Mutating a minibinder against a Burkholderiaceae BON domain-containing protein

Target, a BON domain-containing protein from Burkholderiaceae: MSTAKSASQVPTSKSADRALQKRVRAALTKAKDVTASNITVRAHGGAVILEGSVPDQDDIDKAAAVAKGVSGVTSVKNVLTVRSPGQ

Starting minibinder: HHNLLPEGPRRRLLRRLDRMDDRLHLMILRLDRIARRTGSRRIARRIERIIHRILAIMRIIDAIARAQ

Structure prediction before any mutation:
Amino acid sequence: MSTAKSASQVPTSKSADRALQKRVRAALTKAKDVTASNITVRAHGGAVILEGSVPDQDDIDKAAAVAKGVSGVTSVKNVLTVRSPGQ
Amino acid sequence: HHNLLPEGPRRRLLRRLDRMDDRLHLMILRLDRIARRTGSRRIARRIERIIHRILAIMRIIDAIARAQ
Repeated sequence: MSTAKSASQVPTSKSADRALQKRVRAALTKAKDVTASNITVRAHGGAVILEGSVPDQDDIDKAAAVAKGVSGVTSVKNVLTVRSPGQ
Repeated sequence: HHNLLPEGPRRRLLRRLDRMDDRLHLMILRLDRIARRTGSRRIARRIERIIHRILAIMRIIDAIARAQ
């Protein structure tokens, strides 16, 4: 019964989350020491979750550090796994 | 026929999926706090597997929402 609390015609909360997701993804891509091609970024009100895979363990911690540096991020949950693409 | 559903039911479905996504996101954050505070690596690993299952559900929700 709480659906009426939010303005039903306000897609901006999802738009704000998408904007943060894009900023975090852009920062991950620009970071030369992080392979971000298989990282999915989820954002909800400043809380960011990183999921997907990276080629080695060092990338997991580096991705979290990069995401924490993005304006608007209040927390980062790192759920990345190491997955070598067959080399 | 631009979308699979008429506007009204489509909006209701998308809002319901959005609420589910929000609740699952918050659940992950709470579980993460528990995993970080526990002194047991065994319990922390069990919690992390649960988090991964929740993320798999969220990916399904994303796919359903995109199909609309």

Every structure described here, and every verdict on whether a mutation helped, harmed or made no difference to binding, was computed rather than measured.

1. The first variant changed the binder's arginine 19 to asparagine and isoleucine 28 to glutamate, and the modelled interface deteriorated sharply. Both sat in helix 1, where Arg19 had no consistent partner on the target and Ile28 rested against target Ile49. No reliable binding arrangement was predicted for the variant. A charge beside hydrophobic Ile49 was a plausible cause, although the two mutations were not separated. The starting design remained the parent.

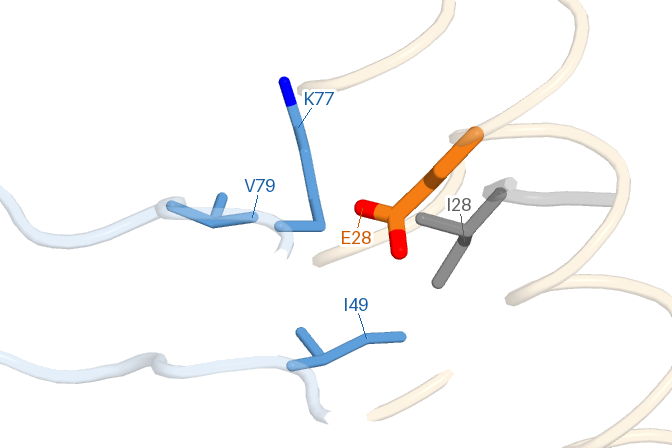
Isoleucine 28 to glutamate, overlaid on the parent's pose, with the old side chain gray, the new one orange and target Ile49, Lys77 and Val79 blue. The close-ups each come from a single predicted structure, whose polar contacts are dashed; the description keeps to bonds found in a majority of the models.

2. Mutating aspartate 22 to glutamate caused a large deterioration in the modelled interface. In the parent, this helix 1 residue lay against target His44, whereas the variant could not be placed on the target with confidence. Glutamate keeps the charge and adds one methylene group, so the longer reach may have fitted poorly.

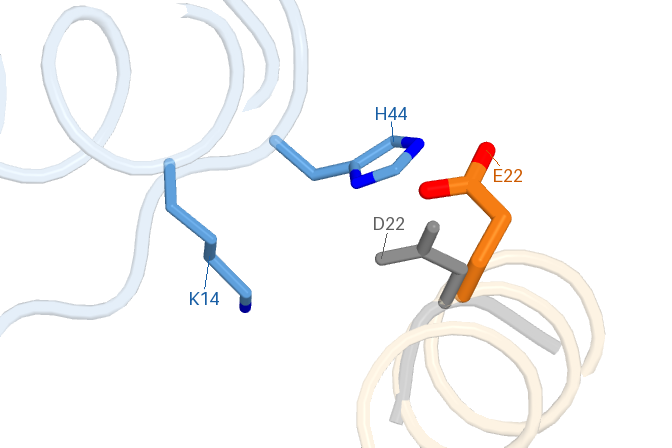
Aspartate 22 to glutamate on the parent's pose, with target Lys14 and His44.

3. When methionine 58 was changed to isoleucine, the modelled interface deteriorated severely. Met58, in helix 2, had leaned on target Arg42, and no dependable pose emerged without it. Flexible, unbranched methionine can follow the hydrocarbon stem of an arginine, which the shorter, branched isoleucine was perhaps unable to do.

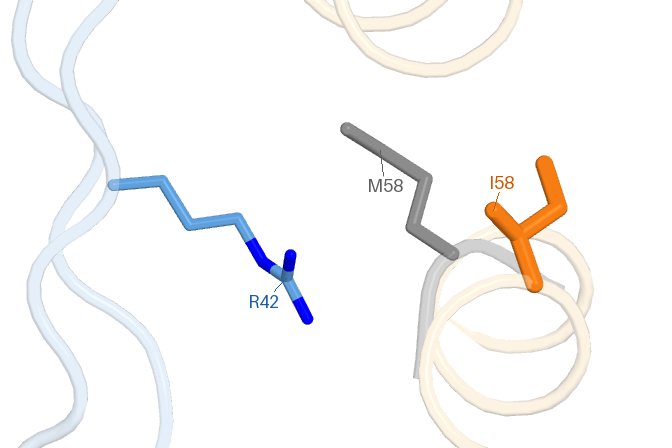
Methionine 58 to isoleucine, superimposed on the parent beside target Arg42.

4. With leucine 26 to asparagine, the modelled interface deteriorated greatly. Leu26, in helix 1, made no persistent target contact in the parent, so direct contacts did not explain why the variant's placement became uncertain. Asparagine is more polar than leucine and less favorable in a helix, and it may have unsettled the binder itself.

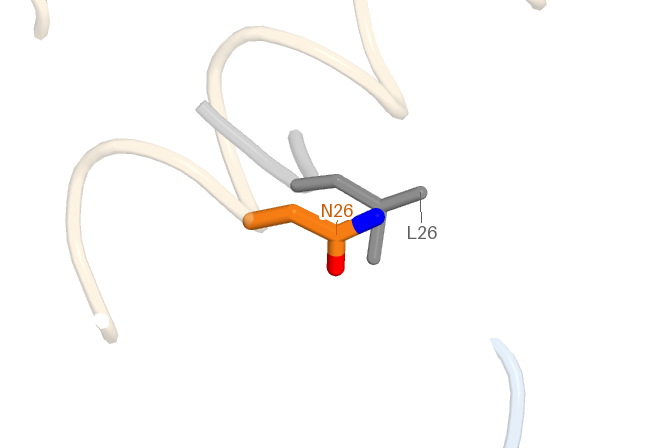
Leucine 26 to asparagine on the parent's pose, with no target residue near enough to draw.

5. Changing aspartate 22 to asparagine made the modelled interface deteriorate steeply. The parent's contact with target His44 gave way to an unreliable pose. Asparagine nearly preserves the shape of aspartate but lacks its charge. Taken with the glutamate variant, this suggested that the position needed both a short side chain and a negative charge.

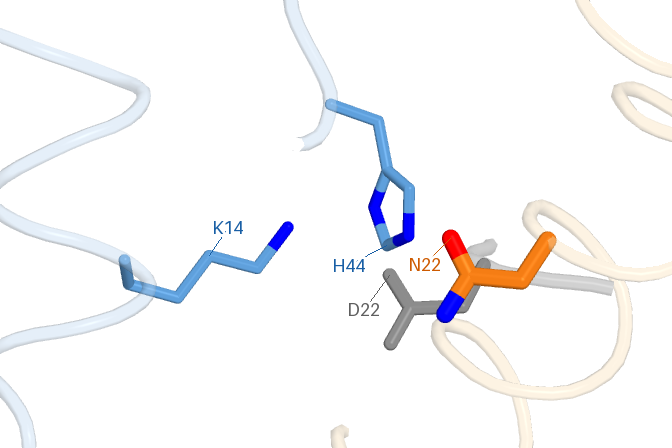
Aspartate 22 to asparagine, overlaid on the parent with target Lys14 and His44.

6. Leucine 29 to lysine was paired with aspartate 32 to asparagine, and the modelled interface deteriorated drastically. In helix 1 of the parent, Leu29 covered target Ala47, while Asp32 lay against target Lys77 and formed a salt bridge with it. The variant had no trustworthy pose. Putting a charge on a nonpolar contact or neutralizing the salt bridge could each have been responsible.

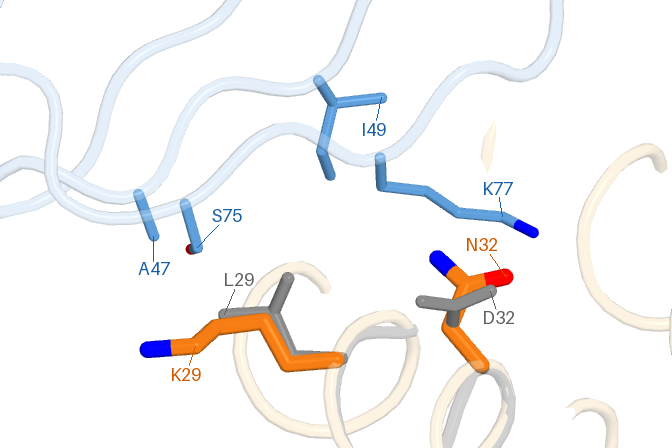
Leucine 29 to lysine and aspartate 32 to asparagine on the parent's pose, with target Ala47, Ile49, Ser75 and Lys77.

7. Isoleucine 28 to phenylalanine, together with isoleucine 51 to methionine, brought a major deterioration of the modelled interface. Ile28 had met target Ile49, and Ile51, in helix 2, had only grazed target Lys77 and Val79. The variant's position on the target was left unresolved. Both replacements were hydrophobic, which pointed to a problem of size or shape at one or both sites.

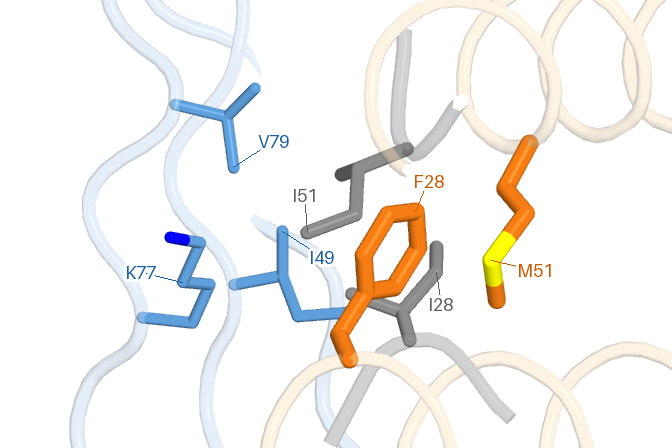
Isoleucine 28 to phenylalanine and isoleucine 51 to methionine on the parent's pose, with target Ile49, Lys77 and Val79.

8. After the mutation of aspartate 32 to tryptophan, the modelled interface deteriorated. The binder adopted a different pose, in which Trp32 lay on target Val79 and Thr81, and this position's salt bridge to target Lys77 was gone. The new packing by the large ring apparently did not make up for the original charge pair and arrangement.

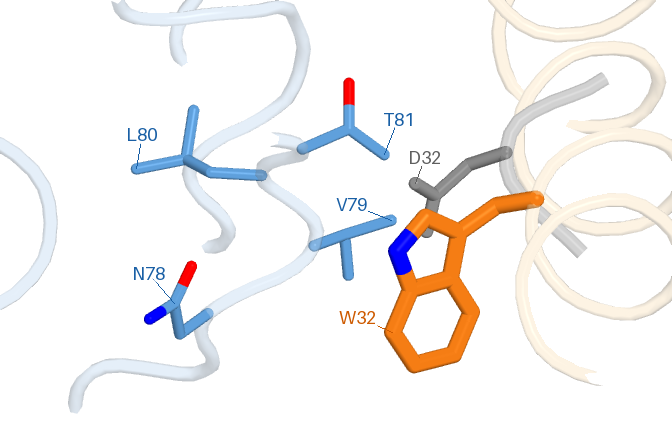
Aspartate 32 to tryptophan, with the parent laid onto the variant's pose near target Asn78, Val79, Leu80 and Thr81.

9. A change of methionine 58 to tryptophan made the modelled interface deteriorate sharply. Met58 had packed against target Arg42, but no credible arrangement was found for Trp58. Tryptophan can stack with arginine if the geometry allows. Here neither a bulky ring nor a branched chain could stand in for methionine, suggesting that its slimness and flexibility mattered.

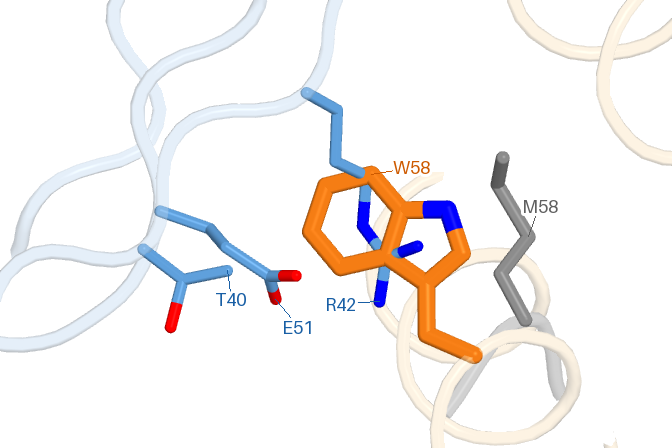
Methionine 58 to tryptophan, overlaid on the parent with target Thr40, Arg42 and Glu51.

10. In the variant carrying arginine 15 to phenylalanine, the modelled interface deteriorated. Arg15, in helix 1, had no lasting contact with the target, and the variant's pose was uncertain, so the contacts offered no explanation. Exchanging a charged side chain for an aromatic one may have acted indirectly, through the binder's fold or surface charge.

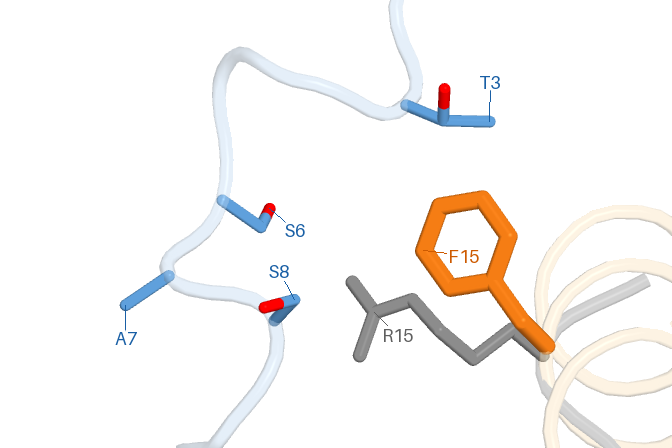
Arginine 15 to phenylalanine on the parent's pose, with target Thr3, Ser6, Ala7 and Ser8.

11. Histidine 52 to valine produced a severe deterioration in the modelled interface. His52, in helix 2, had merely brushed target Val79, yet the variant could not be positioned reliably. So light a contact hardly accounted for the result. Valine branches close to the backbone and has little reach, and either feature might have been unsuitable here.

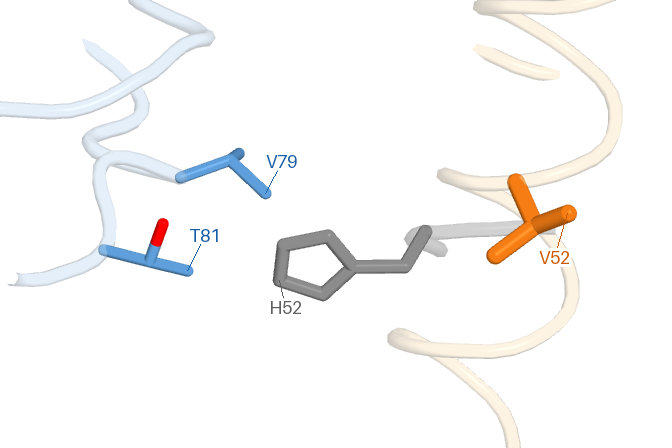
Histidine 52 to valine, superimposed on the parent with target Val79 and Thr81.

12. When aspartate 21 to glutamate was combined with arginine 59 to lysine, the modelled interface deteriorated greatly. Asp21 in helix 1 had been in marginal contact with target Arg42, and Arg59 in helix 2 had formed a salt bridge with target Glu51. Although both charges were preserved, no convincing pose remained. Reach or hydrogen-bond geometry probably mattered, but neither mutation could be singled out.

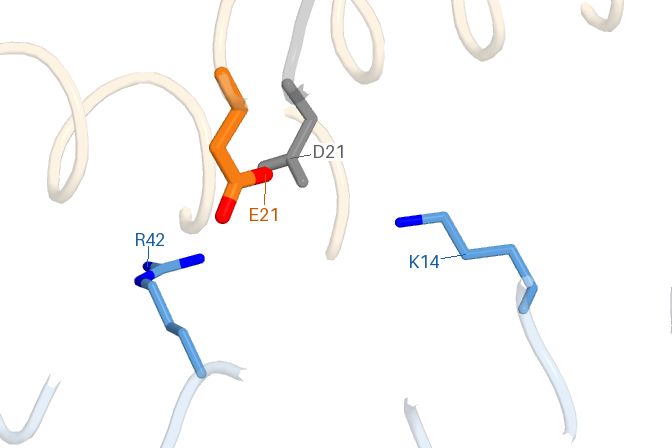
Aspartate 21 to glutamate on the parent's pose, with target Lys14 and Arg42.

13. Mutating glutamate 48 to arginine led the modelled interface to deteriorate drastically. Glu48, in helix 2, had joined the binder's Asp32 in pairing with target Lys77, whereas the variant lacked a well-defined placement. Reversing the charge presumably replaced attraction to that lysine with repulsion.

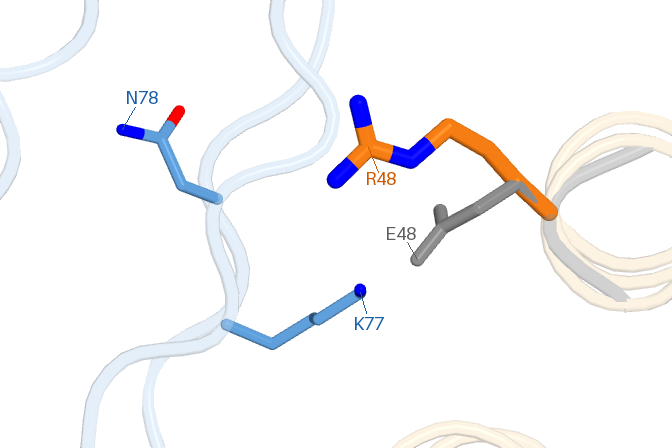
Glutamate 48 to arginine, overlaid on the parent with target Lys77 and Asn78.

14. With histidine 52 to asparagine, the modelled interface deteriorated steeply. The parent's faint contact with target Val79 gave little clue as to why the pose became doubtful. Since a smaller polar residue and a smaller nonpolar one both fared badly, the histidine ring or its somewhat better helix compatibility may have mattered. The starting design was still the parent.

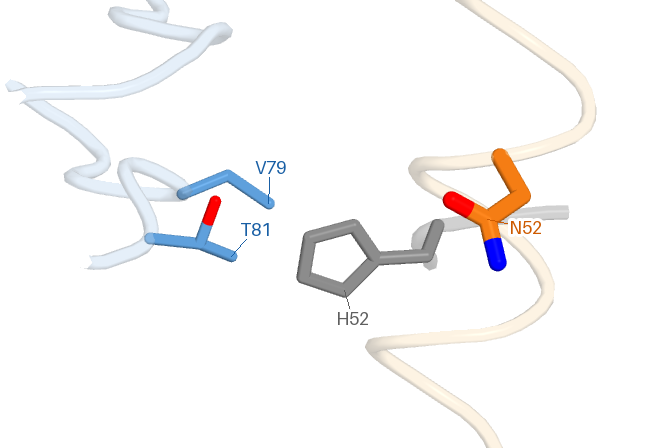
Histidine 52 to asparagine on the parent's pose, with target Val79 and Thr81.

15. Changing histidine 25 to phenylalanine improved the modelled interface greatly. His25, in helix 1, had sat against Arg42, Ala43, His44 and Ile49 on the target's strands. Phe25 kept these contacts and also reached target Ala47. Its slightly larger, nonpolar ring probably suited the hydrocarbon surface of the alanines, isoleucine and arginine stem, with no ring nitrogens needing hydrogen-bond partners. This variant became the parent.

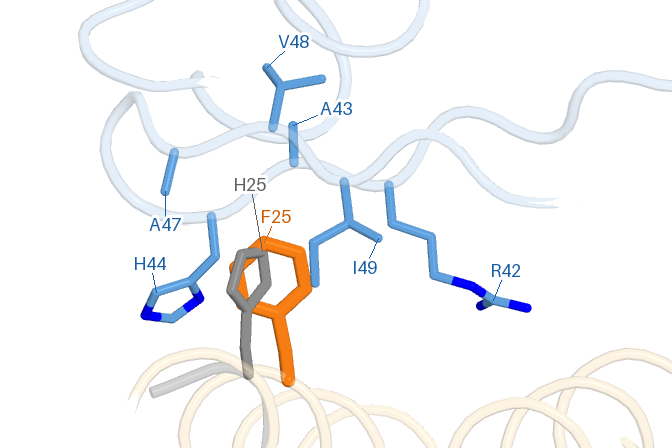
Histidine 25 to phenylalanine, with target Arg42, Ala43, His44, Ala47, Val48 and Ile49.

16. Threonine 38 to serine was paired with leucine 55 to isoleucine, and the modelled interface improved. Position 38, in helix 1, had no regular target contact before or after. In helix 2, Leu55 had touched target Glu51 and Val79, while Ile55 retained only Glu51, so the contacts at these sites did not explain the gain. A subtle adjustment of helix packing by either mutation was possible. Both were carried forward with Phe25 in the new parent.

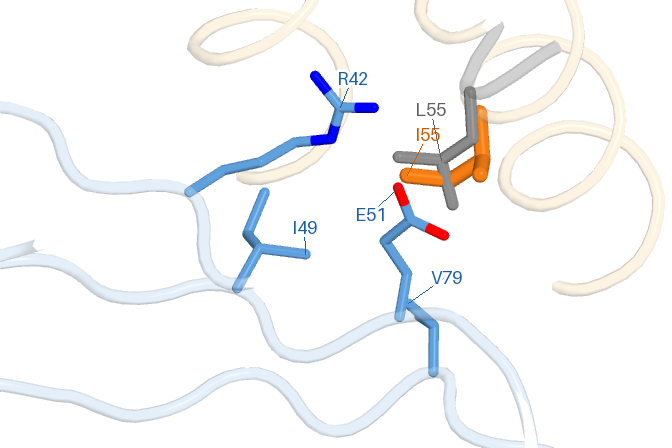
Leucine 55 to isoleucine, with target Arg42, Ile49, Glu51 and Val79.

17. Leucine 26 to aspartate, together with isoleucine 55 to leucine, made the modelled interface deteriorate. In this parent Leu26 rested on target His44, a contact that Asp26 did not maintain, and the binder's Leu29 also lost touch with target Ile49. Leu55 kept target Glu51 and regained Val79. As with asparagine earlier, a short polar residue at position 26 may have disturbed helix 1, though the reversion at 55 could have contributed. The parent was retained.

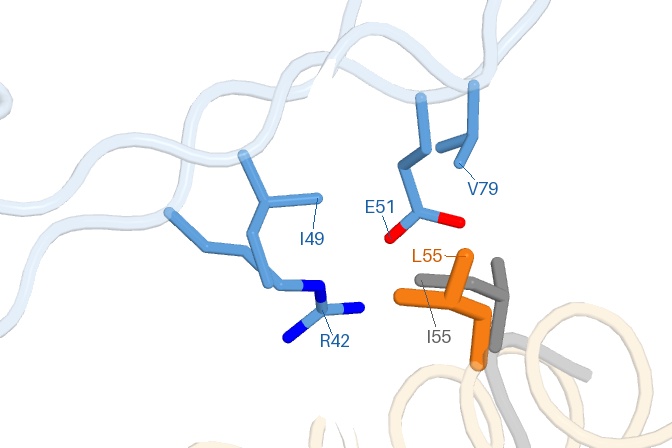
Isoleucine 55 to leucine, with target Arg42, Ile49, Glu51 and Val79.

18. When phenylalanine 25 was changed to methionine, the modelled interface deteriorated sharply. Met25 still met target Arg42, Ala43, His44 and Ile49 but, like the original histidine, missed Ala47. Hydrophobicity alone therefore seemed insufficient, and the broad, rigid phenyl ring probably covered this patch better than a flexible chain. Phe25 was kept.

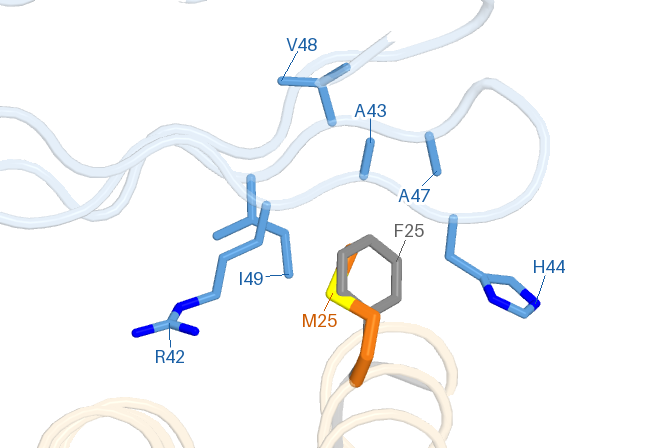
Phenylalanine 25 to methionine, with target Arg42, Ala43, His44, Ala47, Val48 and Ile49.

The best design was variant 16, which carried histidine 25 to phenylalanine, threonine 38 to serine and leucine 55 to isoleucine. Its interface was predicted with confidence and was greatly improved over that of the starting design.

Final minibinder: HHNLLPEGPRRRLLRRLDRMDDRLFLMILRLDRIARRSGSRRIARRIERIIHRIIAIMRIIDAIARAQ

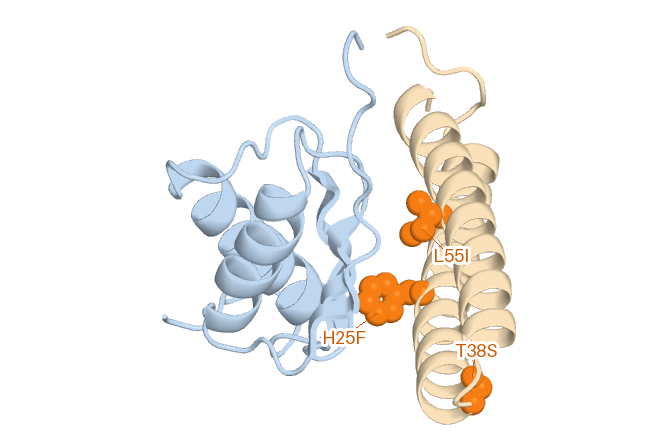
The whole final complex, with the target pale blue, the binder pale orange and the side chains that differ from the start shown as orange spheres.

Against this target, the predictions favor two helices that lay nonpolar side chains across the target's strands. The clearest preference is for phenylalanine at binder position 25, covering target Arg42, Ala43, His44, Ala47 and Ile49. Around it, the binder's Leu26 meets target His44, Ile28 meets target Ile49, and Leu29 spans target Ala47 and Ile49. In helix 2, Ile51 and His52 rest on target Val79, Ile55 on target Glu51, and a slender methionine at 58 on target Arg42. Ile55 and Ser38 were favored as a pair, and their separate contributions are unknown.

The predictions also favor complementary charges around this patch. In the final model, binder Asp18 and Asp22 pair with target Lys14, binder Asp21 and Asp62 with target Arg42, binder Asp32 and Glu48 with target Lys77, and binder Arg59 with target Glu51. The models argue against removing or reversing the charges at 22, 32 and 48, lengthening Asp22, shrinking His52, or putting a branched or bulky residue at 58. They also disfavor polar or charged replacements at 26, 28 and 29, although the evidence at 28 and 29 comes only from paired mutations. Even conservative exchanges often lowered predicted binding, so a side chain here should match the target in length and shape as well as in chemistry.